# Mutating a minibinder against a Pseudonocardiaceae acetyltransferase

The target is an acetyltransferase (ribosomal protein N-acetylase) from Pseudonocardiaceae.

Target sequence: MEPVEINAGTYYLRSLRADELLDDRPRLLAAFADPVHRRFVPHYVVSTVEAATAYVEGRAREWIRDERCSWAVAEPTTGELLGEVGLKRLDLDAGTAEAAVWVHPAERGRGIAATALAAALRFGFGALGLRHVDYRHDAANHPSEAVARKCGFTLVDAAGSEQRWRLASDGDA

Starting binder sequence: MKIETADQIVEILREAYGENFTPEKEKAVREEFAYMEKLAEYEKKHGLYASDFKLGVDPEDLFYKITKAMKRLR

Co-folded model of the target and the binder:
Amino acid sequence: MEPVEINAGTYYLRSLRADELLDDRPRLLAAFADPVHRRFVPHYVVSTVEAATAYVEGRAREWIRDERCSWAVAEPTTGELLGEVGLKRLDLDAGTAEAAVWVHPAERGRGIAATALAAALRFGFGALGLRHVDYRHDAANHPSEAVARKCGFTLVDAAGSEQRWRLASDGDA
Amino acid sequence: MKIETADQIVEILREAYGENFTPEKEKAVREEFAYMEKLAEYEKKHGLYASDFKLGVDPEDLFYKITKAMKRLR
Repeated sequence: MEPVEINAGTYYLRSLRADELLDDRPRLLAAFADPVHRRFVPHYVVSTVEAATAYVEGRAREWIRDERCSWAVAEPTTGELLGEVGLKRLDLDAGTAEAAVWVHPAERGRGIAATALAAALRFGFGALGLRHVDYRHDAANHPSEAVARKCGFTLVDAAGSEQRWRLASDGDA
Repeated sequence: MKIETADQIVEILREAYGENFTPEKEKAVREEFAYMEKLAEYEKKHGLYASDFKLGVDPEDLFYKITKAMKRLR
């Protein structure tokens, strides 16, 4: 599908960009240099401009392939990247996805994650017709637990090193 | 388990799906695997570590992508 921009109230959700007018790569490099960020977002190593470019390109490709809806969480006045939110492992036939969110290290503790995730979830349930969305995080990631609770997720598994949460659409029995 | 070839995936899927694993679904699986291999090479070349595995680290992600490619066929 083509990317969609979302008004998230205090923030706005846009595609990740790496162009002359708006370049997310400096903020991506700074975020992935932070030890706490790397601990809880371990899948990617984004340490060069080339890697940051490939990261942005990968997010765009995932939209087109219906694999992941990804947004930069942006400051409305500057367009600056404050974080990223996504609906990954997208399965439009089953009506399922997995939520993912991170906040730039410099922007933590401002309630950005919960606000951005709530907007992405409204898009997932309203525009995509998803039946439920899962959310997983490292059990030691207590801020992510708070985000799950604030967004209305129900804890479904906490037996291992990860906690798993689920949010169903209102019409789901 | 380490998955390195399309033949390994195809064998797992034949066992799991039996007669429902049609030649058309096998073709789609092999094409998606080839696409994933090229993507992993590109990402590794640019220093974006997707994984230490050839196609990404997570068997769940691998089977998600492969199964999705088959679900487009009826």

Every structure and binding outcome described here is computed rather than measured.

## The binder's loop and its flanking helices

How does the binder mutation Tyr49→Asp stack up against the current lead, here the starting design, on predicted binding? It falls far behind. Tyr49 sits in a loop and only grazes target His43, Tyr44 and Val45, while the aspartate candidate has no reliable modelled pose. Such light contact hardly explains so large a loss, though a charge may be costly where an aromatic ring used to lie.

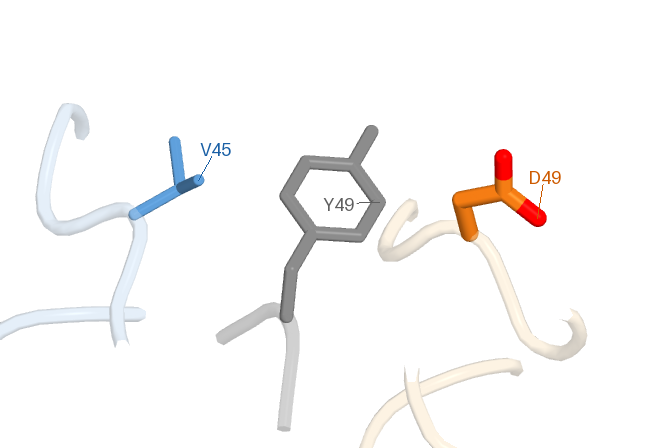
Binder Tyr49→Asp near target Val45, laid onto the earlier design's pose, with the old side chain gray, the new one orange and target residues blue. Throughout, dashed lines are the polar contacts of just the one model drawn; the description keeps to bonds found in a majority of the models.

Should Glu43→Tyr be considered a gain-of-binding mutation? No, its predicted effect is about neutral, and it is not kept. On binder helix 2, Glu43 forms a salt bridge with target Arg61. Tyrosine hydrogen-bonds to that arginine instead and rests against target Ala54, which may make up for the lost charge pairing.

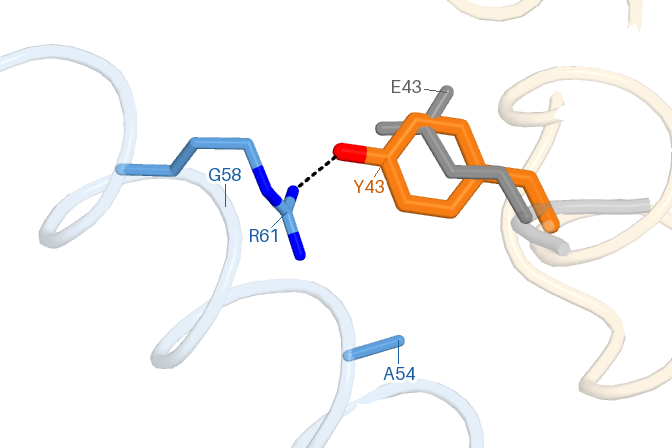
Binder Glu43→Tyr with target Ala54, Gly58 and Arg61.

Does Glu60→Trp reduce the binder's predicted affinity? Yes, it seems to drop sharply. Glu60, on binder helix 3, pairs with Arg136 on a target strand. Tryptophan is bulky and cannot form that salt bridge, and either difference could be why this candidate finds no dependable placement.

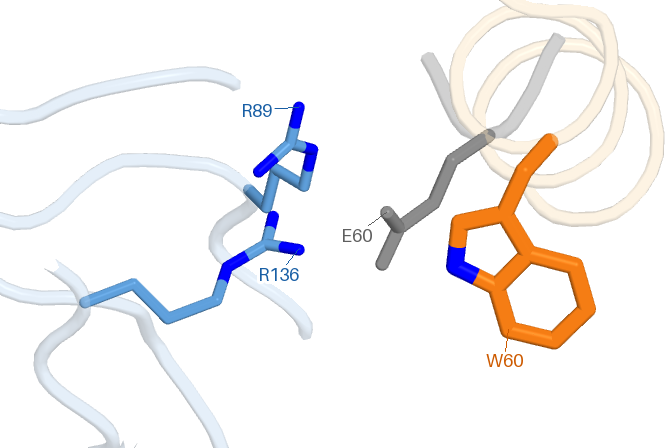
Binder Glu60→Trp, laid onto the earlier design's pose, with target Arg89 and Arg136.

Is Leu48→Ile expected to increase affinity? No, a decrease is expected. Both side chains reach from the binder's loop to pack against target Tyr44, Ala54 and Tyr55. With isoleucine, however, binder His46 loses its backbone hydrogen bond to target Ala51, and binder Lys68 loses its bond to the backbone of target Arg65. Branching closer to the main chain may alter how the loop sits.

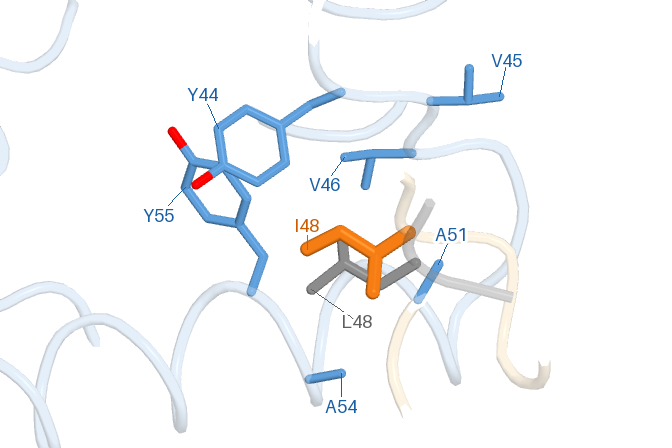
Binder Leu48→Ile among target Tyr44, Val45, Val46, Ala51, Ala54 and Tyr55.

How does Tyr64→Phe compare with the current lead on modelled binding? It trails by a wide margin. Tyr64, on binder helix 3, lies against target Arg89 and Leu90 and hydrogen-bonds to the backbone of Leu90. Phenylalanine lacks only the hydroxyl, yet the candidate's pose becomes uncertain, suggesting that this hydrogen bond helps anchor the helix.

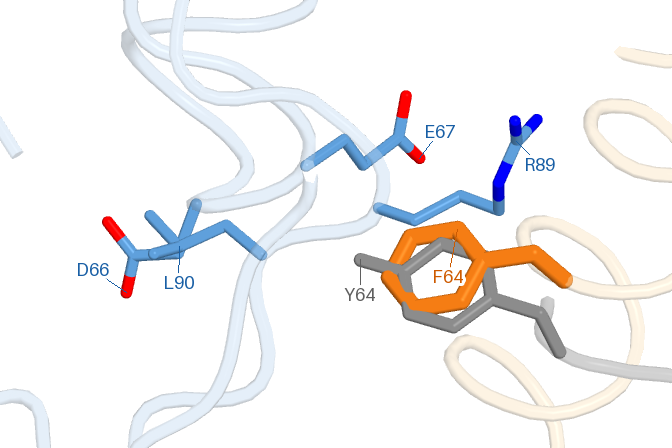
Binder Tyr64→Phe with target Asp66, Glu67, Arg89 and Leu90.

Does Glu43→Met count as a gain-of-binding mutation? No, a large loss is predicted, with no trustworthy pose. Methionine gives up the salt bridge to target Arg61 and is a poor hydrogen-bond partner. Since tyrosine is tolerated here, the position seems to need an oxygen that can engage the arginine more than it needs a negative charge.

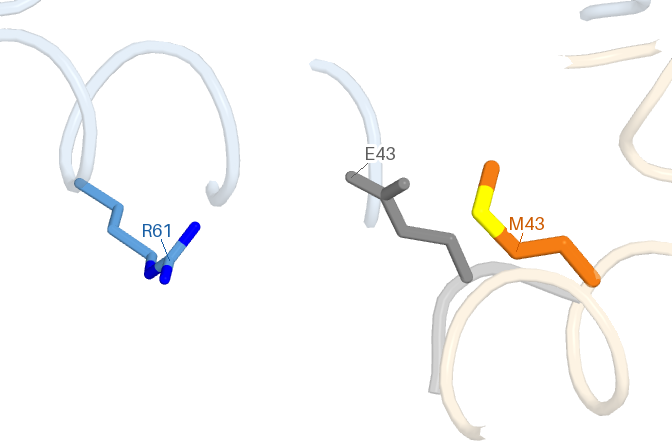
Binder Glu43→Met beside target Arg61.

## Around target Tyr44, Glu57 and Glu67

Does Leu48→Met lower the computed affinity? Yes, affinity seems to decrease. Like leucine, methionine packs against target Tyr44, Ala54 and Tyr55. It even adds a backbone hydrogen bond with target Val45, while binder Asp58 comes to rest on target His43. These contacts do not explain the decline, although leucine's compact shape may simply fit better than a long, flexible chain.

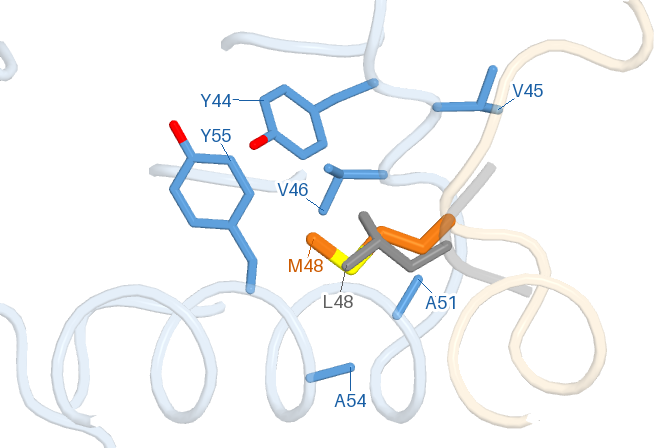
Binder Leu48→Met among target Tyr44, Val45, Val46, Ala51, Ala54 and Tyr55.

Is Lys65→Glu expected to raise affinity? No, a steep decrease is expected. Lys65, on binder helix 3, lies against target Glu67, so the mutation would bring like charges together. Repulsion could contribute to the lack of a convincing pose, as could the loss of lysine's positive charge itself.

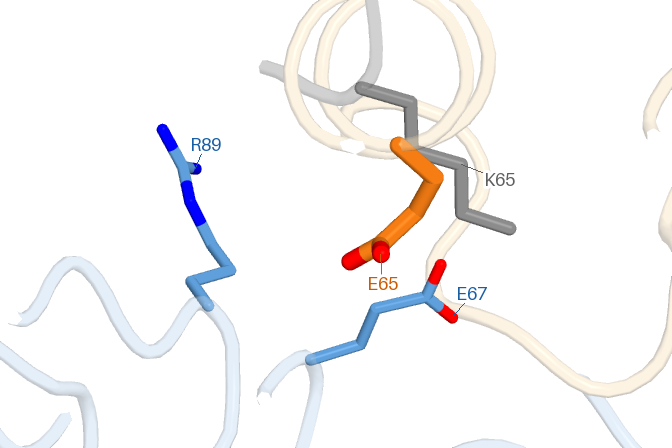
Binder Lys65→Glu with target Glu67 and Arg89.

Where does Leu48→Lys stand against the current lead on predicted binding? It is far behind, and its position on the target is unresolved. Leucine's neighbors, target Tyr44, Ala54 and Tyr55, form a largely nonpolar patch. Lysine would probably have to shed water there without finding an opposite charge in return.

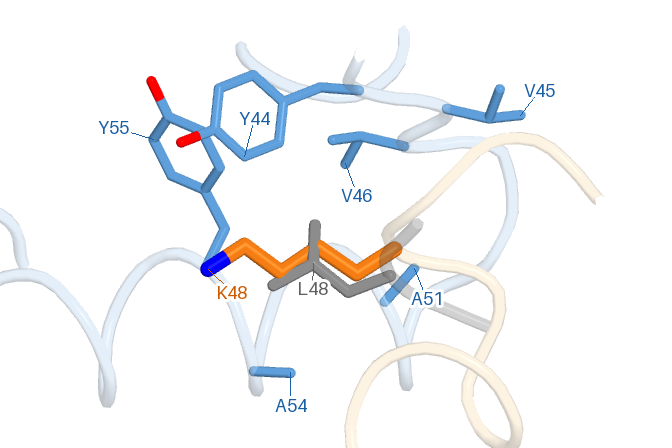
Binder Leu48→Lys among target Tyr44, Val45, Val46, Ala51, Ala54 and Tyr55.

Should Tyr42→Trp be considered a gain-of-binding mutation? No, modelled binding is roughly unchanged, and the current lead stays. Tyr42, on binder helix 2, hydrogen-bonds to target Glu57. Tryptophan gives up that bond and lays its larger ring against target Ala54 and Glu57, apparently an even trade.

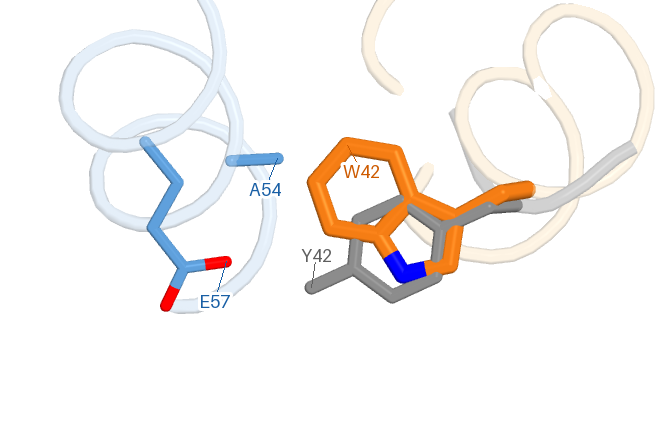
Binder Tyr42→Trp with target Ala54 and Glu57.

Does Lys65→Leu reduce predicted affinity? Yes, it seems to fall a long way, and no credible pose emerges. Leucine could in principle imitate lysine's packing against target Glu67, and it brings no repulsion. With glutamate and leucine both faring so poorly, the likelier requirement is lysine's positive charge or its long reach.

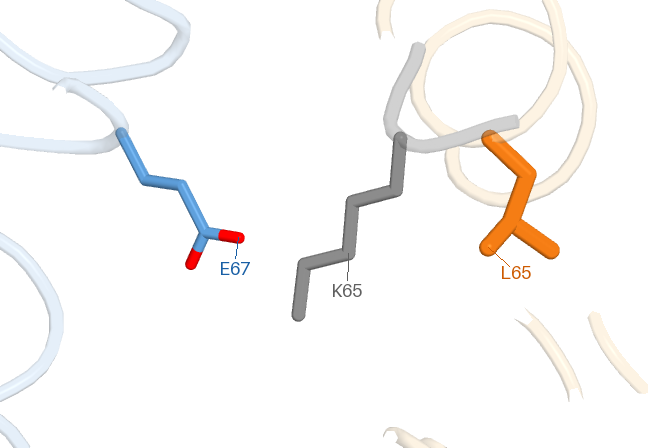
Binder Lys65→Leu, laid onto the earlier design's pose, beside target Glu67.

## Binder loop positions 48 and 49

Is Tyr49→Phe expected to increase affinity? Yes, an increase is expected, and this candidate becomes the current lead. Phenylalanine brushes target His43, Tyr44 and Val45 as lightly as tyrosine does. Farther away, binder Lys68 gains packing on target Glu67 and loses its hydrogen bond to the backbone of target Arg65. The contacts offer no clear explanation, but together with the aspartate result, the gain suggests that this spot prefers a nonpolar ring.

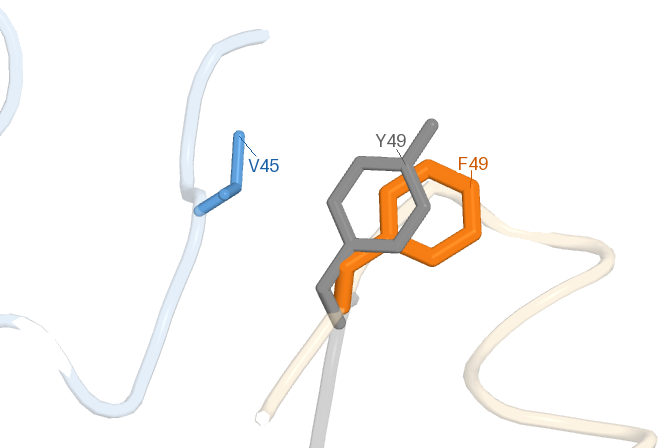
Binder Tyr49→Phe near target Val45.

How does Leu48→Gln stack up against the current lead, which now carries Phe49? It is predicted to bind far more weakly and has no well-defined pose. Leucine here packs against target Tyr44, Ala51, Ala54 and Tyr55. Glutamine is similar in size but ends in a polar amide, so this patch appears to disfavor polar side chains even when they are uncharged.

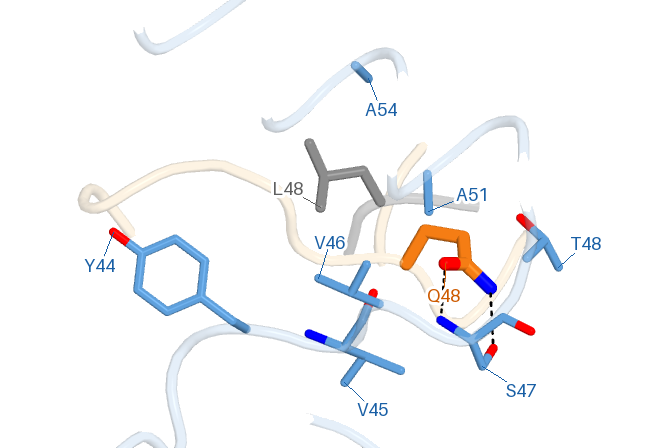
Binder Leu48→Gln with target Tyr44, Val45, Val46, Ser47, Thr48, Ala51 and Ala54.

## Helix 2 and the adjoining loop

Should His46→Arg be considered a gain-of-binding mutation? Yes, it gains predicted binding and joins Phe49 in the current lead. Histidine, on binder helix 2, only leans on target Glu50. Arginine keeps that packing, extends it to target Ala54 and forms salt bridges with target Glu50 and Glu57, while its backbone hydrogen-bonds to target Ala51. A long, positive side chain seems well suited to this acidic face of the target helix.

Other contacts rearrange too. Binder Asp58 and Lys65 gain packing on target His43 and Glu67, respectively, and binder Lys68 regains its bond to the backbone of target Arg65 but stops packing on target Asp66. Binder Tyr35 and Tyr42 lose their respective hydrogen bonds to target Arg61 and Glu57.

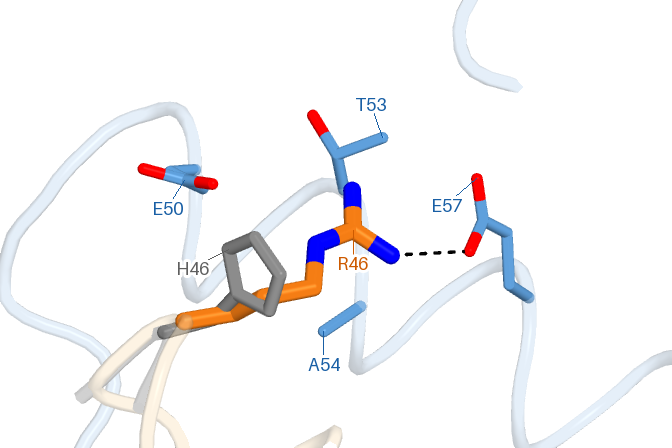
Binder His46→Arg with target Glu50, Thr53, Ala54 and Glu57.

Does Glu32→Ser reduce the modelled affinity? Yes, affinity seems to decrease. Glu32, on binder helix 2, forms a salt bridge with target Arg65 despite lying near the like charge of target Glu67. Serine makes no lasting contact, and the binder shifts. Binder Glu43 now pairs with Arg65, and binder Phe49 rests on target Glu57 and Arg61, but binder Tyr35, Leu39 and Arg46 lose their packing on target Arg65, Arg61 and Glu50, respectively. The original salt bridge probably holds the helix in register, which is worth more than relief from the nearby repulsion.

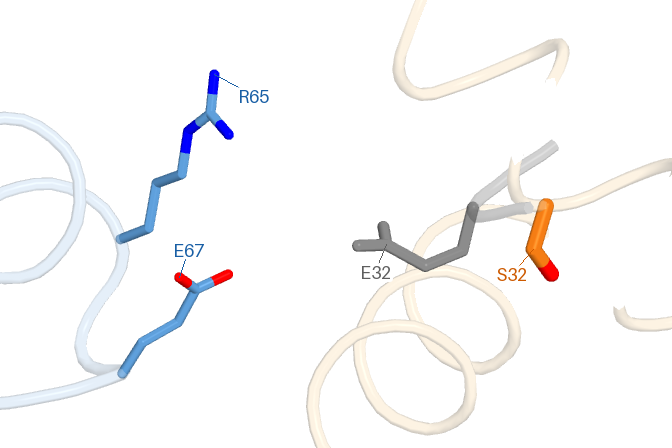
Binder Glu32→Ser with target Arg65 and Glu67.

Is Glu43→Tyr expected to increase affinity when Phe49 and Arg46 are already present? Yes, an increase is expected, and the mutation enters the current lead. A hydrogen bond again replaces the salt bridge to target Arg61. Elsewhere, the current lead's salt bridges from binder Glu60 to target Arg89 and from binder Lys65 to target Glu67 disappear, so the contacts do not account for the gain. The same mutation is about neutral in the starting design, which suggests that its value depends on the surrounding residues.

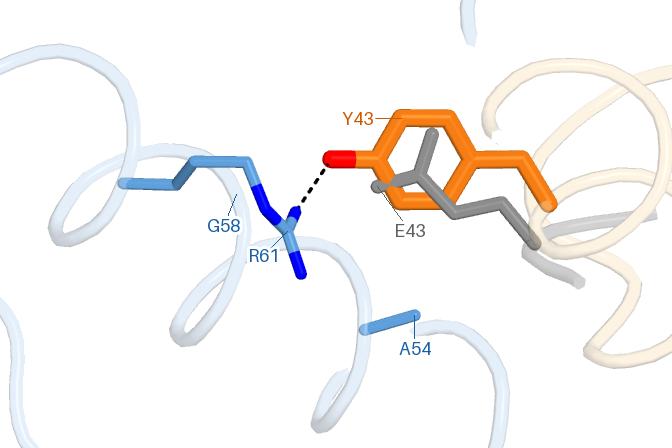
Binder Glu43→Tyr with target Ala54, Gly58 and Arg61.

How does the reversion Phe49→Tyr compare with the current lead on predicted binding? It falls far behind. Either ring packs on target Tyr44, but with tyrosine, binder Arg46 loses its salt bridges to target Glu50 and Glu57. New contacts evidently fail to compensate: binder Tyr43 packs on target Ala54, and binder Glu60 and Lys71 pair with target Arg89 and Asp91, respectively. The hydroxyl may disturb the loop and the neighboring arginine, although tyrosine is also the poorer choice before Arg46 is present.

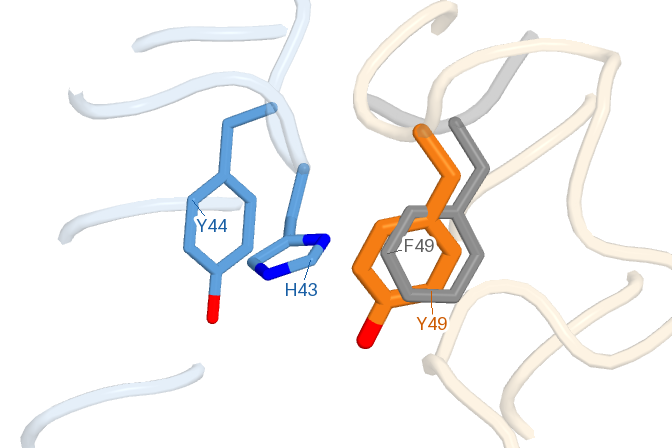
Binder Phe49→Tyr with target His43 and Tyr44.

## The interface as a whole

The best design overall carries Glu43→Tyr + His46→Arg + Tyr49→Phe. It is predicted to bind far better than the starting design, and its interface is modelled with confidence.

Final binder sequence: MKIETADQIVEILREAYGENFTPEKEKAVREEFAYMEKLAEYYKKRGLFASDFKLGVDPEDLFYKITKAMKRLR

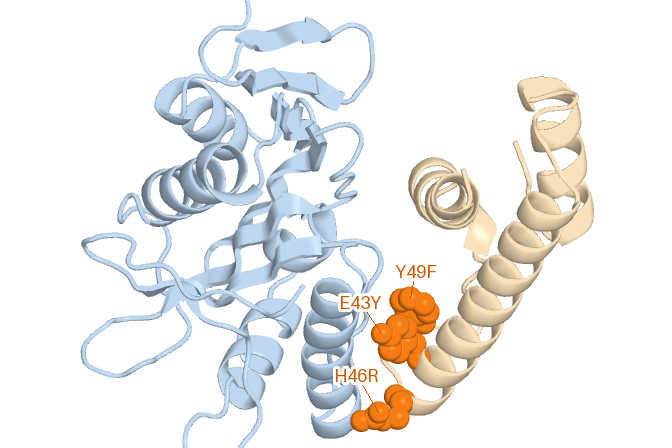
The whole final complex, with the target pale blue, the binder pale orange and the side chains that differ from the start as orange spheres.

Along binder helix 2, the predictions favor side chains that complement the charges of the facing target helix. Glu32 pairs with target Arg65, and Arg46 reaches target Glu50 and Glu57. Position 43 needs a polar partner for target Arg61, with tyrosine preferred once Arg46 and Phe49 are in place. Position 42 accepts tyrosine or tryptophan in the starting design. Serine at 32 and methionine at 43 are best avoided.

In the binder's loop, the predictions favor nonpolar residues of a particular shape. Leu48 suits the patch formed by target Tyr44, Ala54 and Tyr55. Isoleucine and methionine do less well there, and lysine and glutamine far less well. Position 49 prefers phenylalanine against target Tyr44, with neither a hydroxyl nor a negative charge.

On binder helix 3, the predictions favor keeping Glu60 for target Arg136 and Tyr64, hydroxyl included, for the backbone of target Leu90. They also favor Lys65, even though it makes no steady target contact in the final design. Tryptophan at 60, phenylalanine at 64, and glutamate or leucine at 65 each bring a large predicted loss of binding.